Side-chain swaps in a minibinder against a Micromonospora WD40 repeat domain-containing protein

A tryptophan at the very end of the target chain is the most distinctive residue of this site. The target is a WD40 repeat domain-containing protein from Micromonospora, possibly a single domain of it, and the binder is a 65-residue minibinder. Every structure and binding outcome here is a computed prediction, not a measurement.

Target sequence: MNGCLADINAGGSFYLSMPHGSGWIAIRDVADDSARVERRYDDVPEFGDSDDYRMYEAAAVVSDDWVMVGVATDESDAEQHLLLSTRTLRPQTVMDYGIDMPQNSIRSAGGDGRWMTHDADAGVVRLWQLREPHTDEIEGQLELW

Starting binder: SIEIKKNKFPLDDGDILVVELTKVGDEITARAYLESEPDNDIPIKEFNDNRIVFPFDGKTYIVHL

All residues numbered above 100 belong to the target, and the others named here belong to the binder. In the starting model, binder Glu3, Lys5, Leu21, Lys23 and Ile28 surround target Trp145. The binder's sixth strand pairs with the target through backbone hydrogen bonds from Thr60 and Ile62 to Gly123, Val125 and Leu127. Its first strand lays Asn7, Phe9 and Pro10 across a patch that includes Ala109, Arg114 and Met116. Each trial alters, and is compared with, the reference, meaning the best design so far.

Trial 1. The call for F9Y/Y61R is that predicted binding is sharply down. In the reference, Phe9 rests on target Arg114, Met116 and Leu127, while Tyr61 covers Val125 and Leu127. The swaps bring a hydroxyl and a charge to a largely nonpolar surface, which may suit it poorly. The variant has no reliable pose, and the two effects cannot be separated.

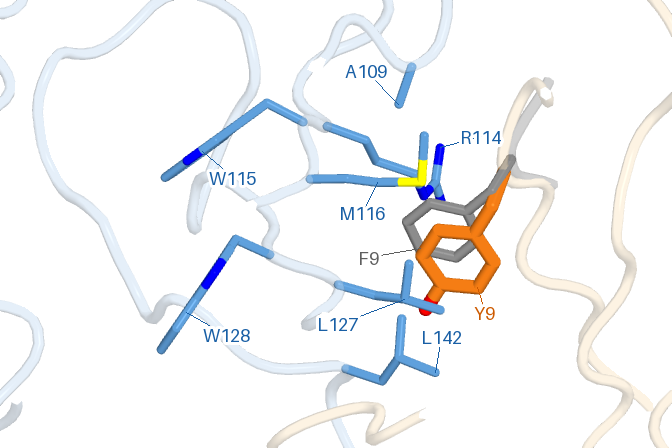
F9Y is overlaid on the reference pose near target Arg114, Met116 and Leu127, with the old side chain gray, the new one orange and target residues blue. Only one of the repeated predictions is pictured each time, with dashes for its possible hydrogen bonds; the text goes by what most predictions agree on, which may be fewer bonds.

Trial 2. L17K/H64Y is predicted to make the binder hold the target far less well. Leu17 only grazes Leu127, whereas His64 hydrogen-bonds to Arg126 and lies against Trp128 and Gln141. The variant cannot be placed with confidence. Tyrosine may be too large for the histidine's niche, or lysine may unsettle the binder's second strand.

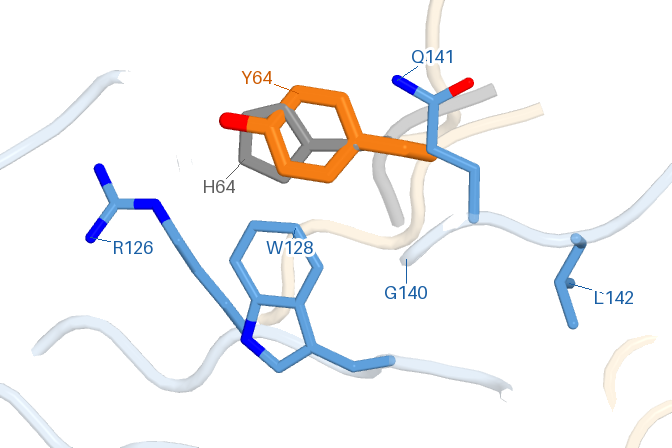
H64Y is overlaid on the reference pose beside target Arg126, Trp128 and Gln141.

Trial 3. P10Q/T60S is expected to strongly disfavor complex formation. Pro10 touches Ala109, and Thr60 pairs through its backbone with Gly123 and Val125. Serine could make the same bonds, but it favors strands less than threonine does, and glutamine lacks proline's rigidity. Either loss might explain why no dependable complex emerges.

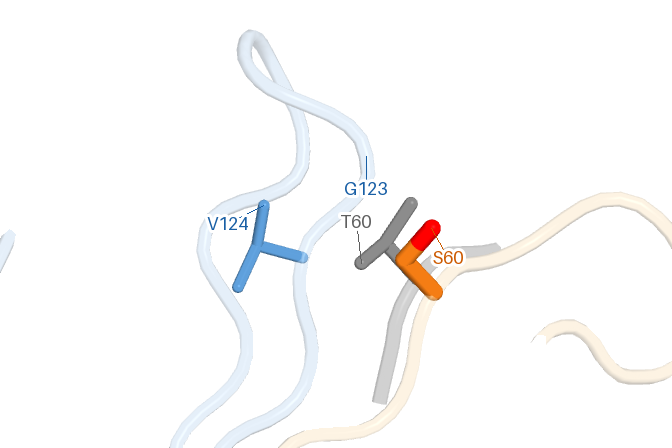
T60S is superimposed on the reference pose next to target Gly123 and Val124.

Trial 4. According to the structural model, N7K decreases binding to the target. Asn7 hydrogen-bonds to Arg114 and also touches Leu142. Lys7 keeps only the Leu142 contact, and the binder adopts a different pose. A positive charge is plausibly unwelcome so near the target's arginine.

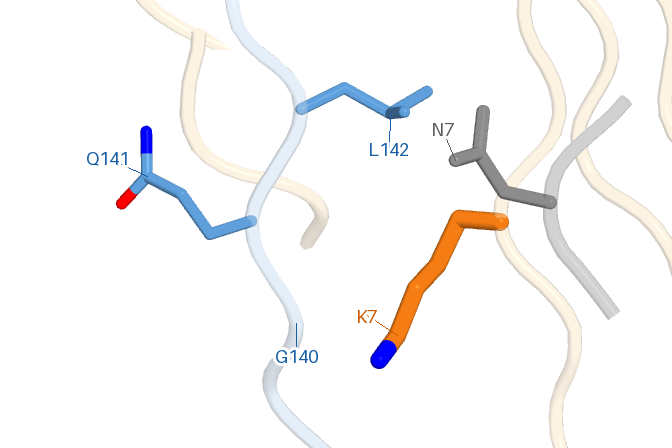
N7K appears near target Gly140, Gln141 and Leu142, with the old binder laid onto the new pose.

Trial 5. V63F in the binder greatly weakens predicted binding. Val63 sits in the pairing strand, against Leu127 and Leu142. Phenylalanine is also nonpolar, yet the variant finds no convincing pose, which suggests that the ring is too bulky for this space.

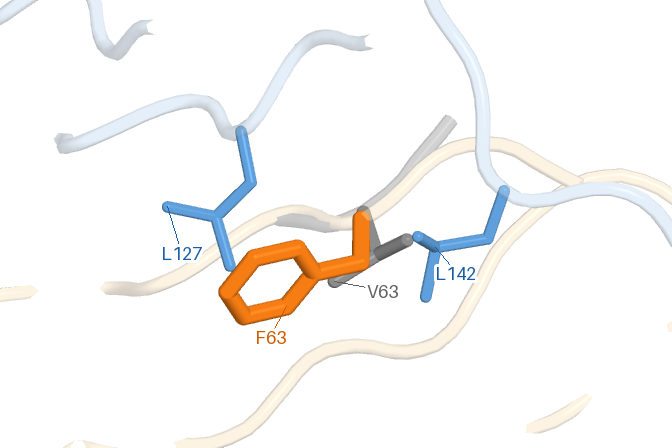
V63F is overlaid on the reference pose with target Leu127 and Leu142.

Trial 6. For L65A, the computed call is that binding is far down. Leu65, the binder's last residue, lies against Leu142 and Leu144 in the target's tail. Alanine's methyl group probably cannot replace that hydrophobic contact, and the variant's placement is uncertain. The starting design remains the reference.

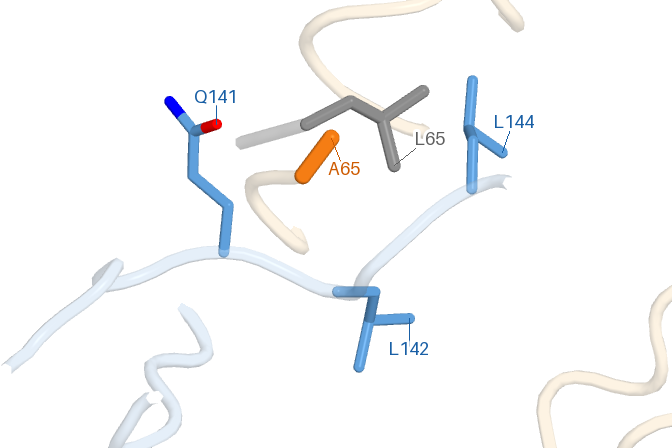
L65A is set on the reference pose beside target Gln141, Leu142 and Leu144.

Trial 7. I4K/D49K is predicted to make the design bind the target better. Position 4 only brushes Trp145 before and after, while loop residue Lys49 reaches Gln141, where Asp49 has no steady contact. Elsewhere, Lys5 gains a hydrogen bond to the Leu144 backbone, Phe9 trades Arg114 for Val125, Pro10 meets Met116, and Val63 leaves Leu127. Added positive charge may suit a target tail bearing Glu139 and Glu143, although no salt bridge is seen and neither swap can be credited alone. Both are carried forward in the new reference.

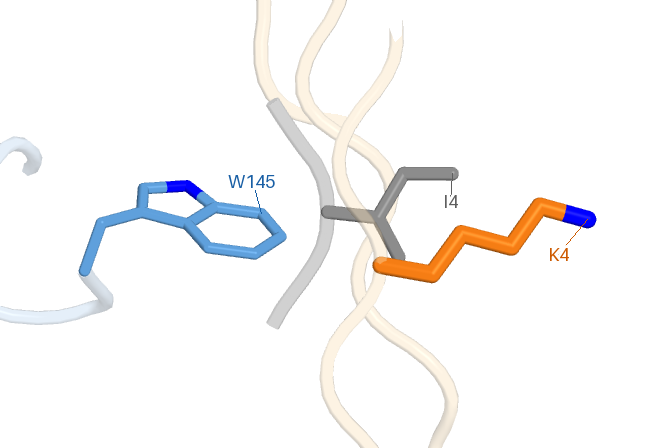
I4K is shown with target Trp145.

Trial 8. K8E/F47Y is expected to heavily disfavor complex formation. Lys8 makes only glancing contact with Leu127, Phe47 has no lasting target partner, and the variant gives no trustworthy pose. The contacts do not explain this result.

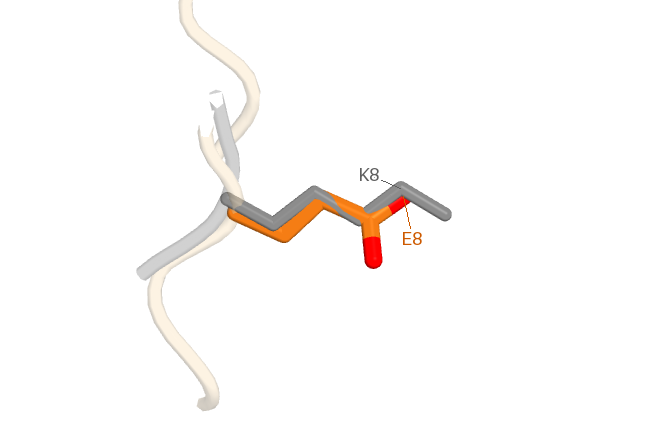
K8E is overlaid on the reference pose, with no target residue near enough to draw.

Trial 9. According to the model, K49E/Y61V greatly decreases binding. In the reference, Lys49 leans on Gln141 and Tyr61 on Val125, but the variant has no well-defined placement. Reversing the charge near the acidic tail could be costly, as could exchanging a broad aromatic ring for a small side chain.

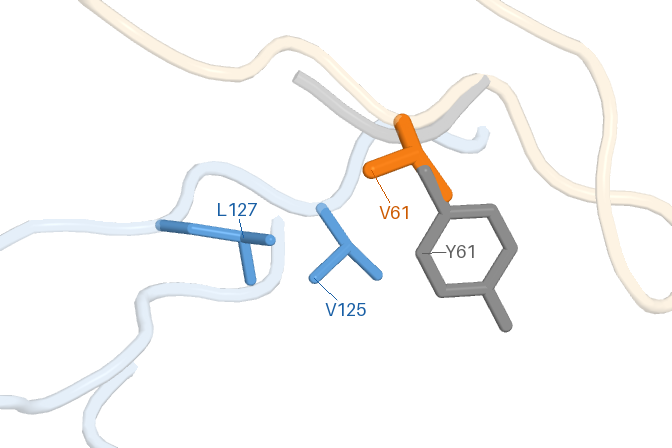
Y61V is shown with target Val125 and Leu127.

Trial 10. I28P/I62V in the binder weakens predicted binding. Ile28 touches Gln141, Leu144 and Trp145, of which proline keeps only Trp145. Val62 preserves the strand pairing and the Arg126 contact but no longer reaches Val124. Val63 regains Leu127, yet Glu3 stops packing against Trp145, and Lys5 loses its bond to Leu144 and sits near the like-charged Arg114. Both swaps thin the interface, and proline also fits strands poorly, so either may contribute.

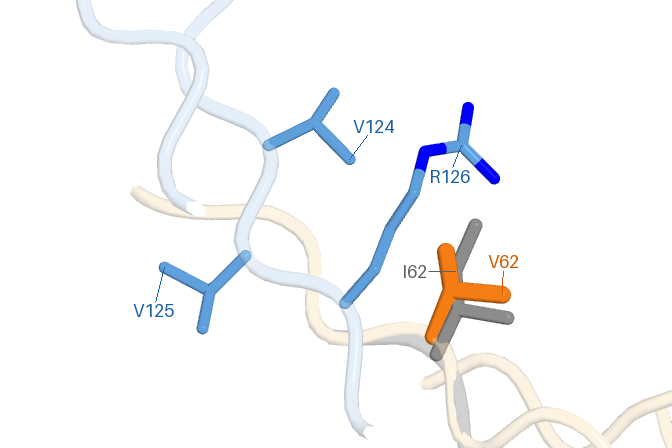
I62V is shown with target Val124, Val125 and Arg126.

Trial 11. The call for I62L is that modeled binding is steeply down. Leucine keeps the backbone bonds to Val125 and Leu127 but loses isoleucine's side-chain contacts with Val124 and Arg126. The first strand's contacts change too, as Phe9 exchanges Val125 for Ala109 and Arg114, Pro10 leaves Met116 and Lys5 releases Leu144. Since the two residues are isomers, shape is the likely cause: isoleucine branches next to the backbone, and leucine one carbon farther out.

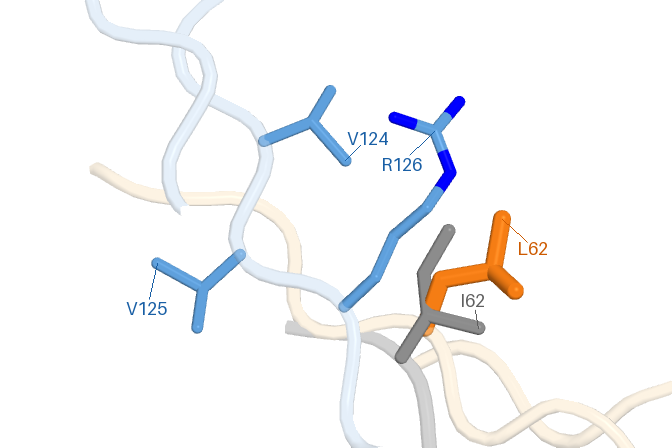
I62L appears alongside target Val124, Val125 and Arg126.

Trial 12. I62K is predicted to make the design bind much worse. The variant cannot be reliably positioned. Lysine lacks the branched shape with which Ile62 meets Val124 and Arg126, and its charge would presumably be repelled by that arginine.

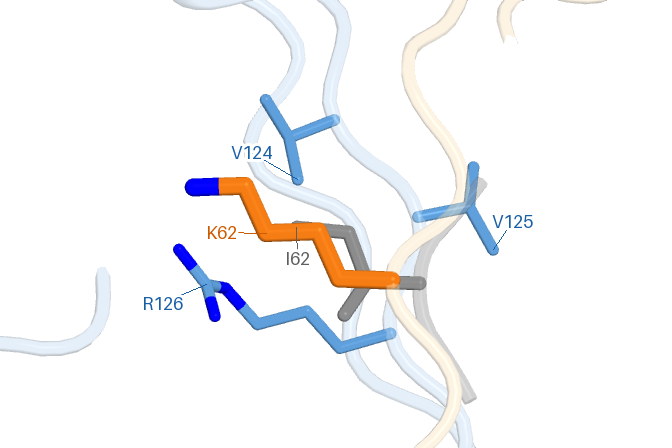
I62K is overlaid on the reference pose near target Val124, Val125 and Arg126.

Trial 13. K49Y is expected to disfavor complex formation. Lys49 contacts Gln141, whereas Tyr49 finds no consistent partner and the binder sits differently on the target. This single swap suggests that lysine's charge or flexible reach is useful in this loop.

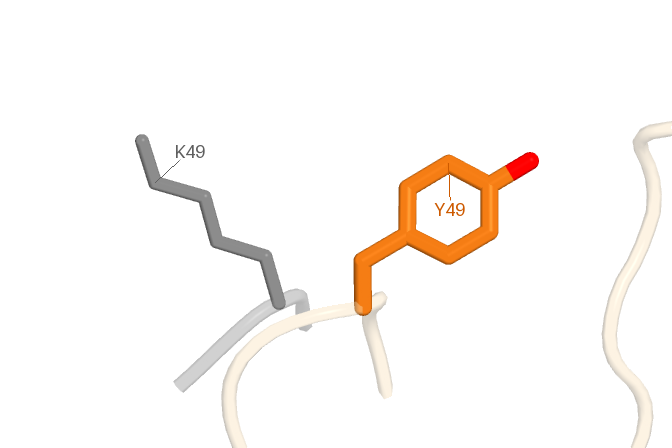
K49Y is shown with the old binder laid onto the new pose and no target residue close enough to draw.

Trial 14. In the structural model, L65Y greatly decreases binding. Leu65 rests on Leu144, but tyrosine makes no stable contact. The pose shifts, Lys5 loses its bond to Leu144, and Lys59 parts from Gly123. Together with L65A, this points to a need for a medium-sized aliphatic side chain.

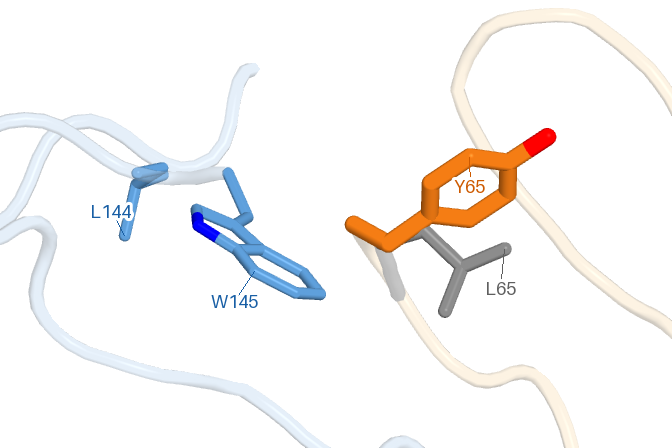
L65Y is shown with target Leu144 and Trp145.

Trial 15. I28S in the binder weakens computed binding. Serine merely skims Leu144 and Trp145, where isoleucine packs against both and against Gln141. Val63 recovers Leu127, but Lys5, Phe9 and Pro10 lose their respective contacts with Leu144, Val125 and Met116. A small polar residue seems to give the target's hydrophobic tail too little support.

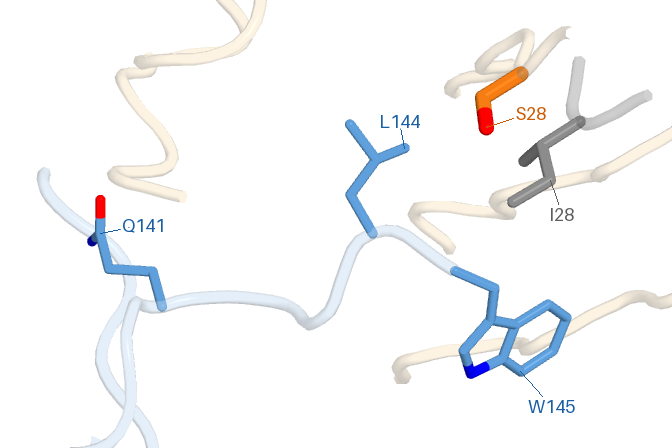
I28S appears beside target Gln141, Leu144 and Trp145.

Trial 16. The call for N7F is that predicted binding is up. Asn7 hydrogen-bonds to Arg114 and, in this reference, touches Leu127. Phe7 gives up that bond and packs against both residues, while the backbone of Lys6 now bonds to Arg114 and Val63 returns to Leu127. An uncharged ring can lie along both arginine and leucine, which may be why it fares better than lysine here. N7F joins I4K/D49K in the reference.

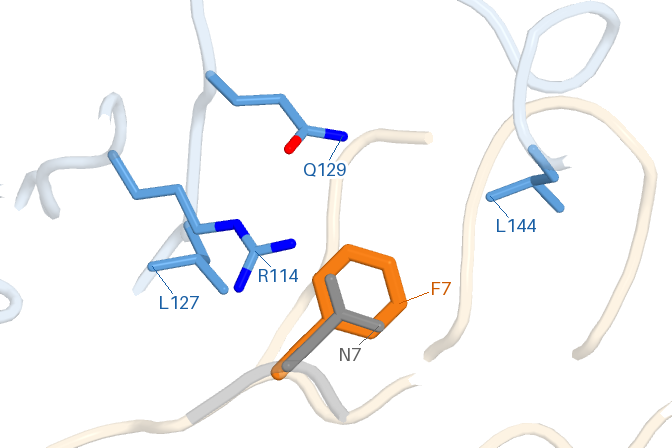
N7F is shown among target Arg114, Leu127, Gln129 and Leu144.

Trial 17. E3Q/F7Q is predicted to make the design bind far worse. Glu3 hydrogen-bonds to and lies against Trp145, and Phe7 covers Arg114 and Leu127. The variant yields no credible pose. Loss of the ring is a plausible cause, but neutralizing Glu3 may matter as well.

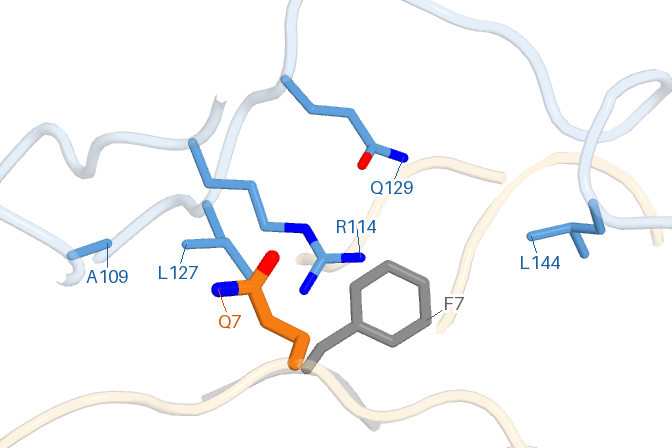
F7Q is overlaid on the reference pose near target Arg114, Leu127 and Gln129.

Trial 18. Y61R is expected to strongly disfavor complex formation. Tyr61 covers Val125, and with arginine there the model settles on no clear arrangement. A flexible, charged side chain is probably a poor substitute for a ring on this nonpolar spot. The swap is damaging by itself here, so trial 1 says little about F9Y.

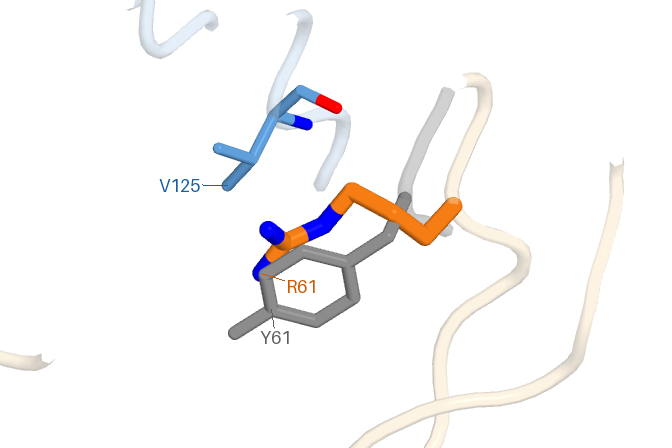
Y61R is superimposed on the reference pose beside target Val125.

The best design overall is that of trial 16, which carries I4K/N7F/D49K. Its modeled interface is confident, and its predicted binding is far better than that of the starting design.

Final binder: SIEKKKFKFPLDDGDILVVELTKVGDEITARAYLESEPDNDIPIKEFNKNRIVFPFDGKTYIVHL

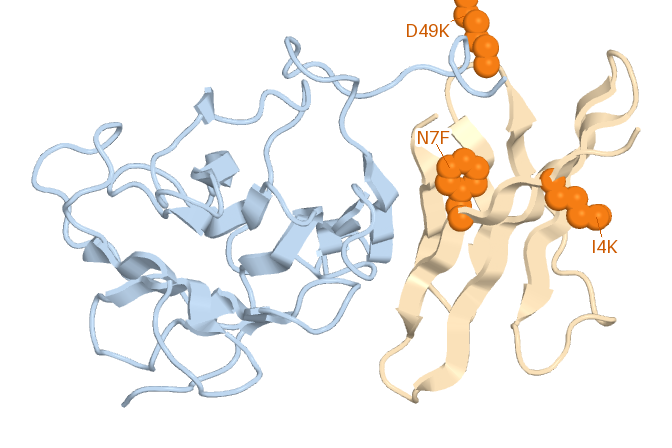
The final complex shows the target in pale blue and the binder in pale orange, with the I4K/N7F/D49K side chains as orange spheres.

The predictions favor a binder that pairs a strand with target residues Gly123 to Leu127 and fits its side chains closely to that surface. On this strand they prefer tyrosine at 61 over Val125, isoleucine at 62 against Val124 and Arg126, and compact valine at 63. His64, which meets Arg126 and Trp128, is retained but never tested alone. On the first strand they favor an aromatic ring at 7 against Arg114 and Leu127, with Phe9 and Pro10 covering the patch around Met116.

At the target's tail, the predictions favor aliphatic side chains at binder positions 28 and 65, along with Lys49 near Gln141, introduced together with Lys4. Glu3, Lys5, Leu21 and Lys23 complete the surroundings of Trp145. The changes they disfavor are positive charge at 7, 61 or 62, leucine at 62, aromatic bulk at 49, 63 or 65, and small side chains at 28 or 65.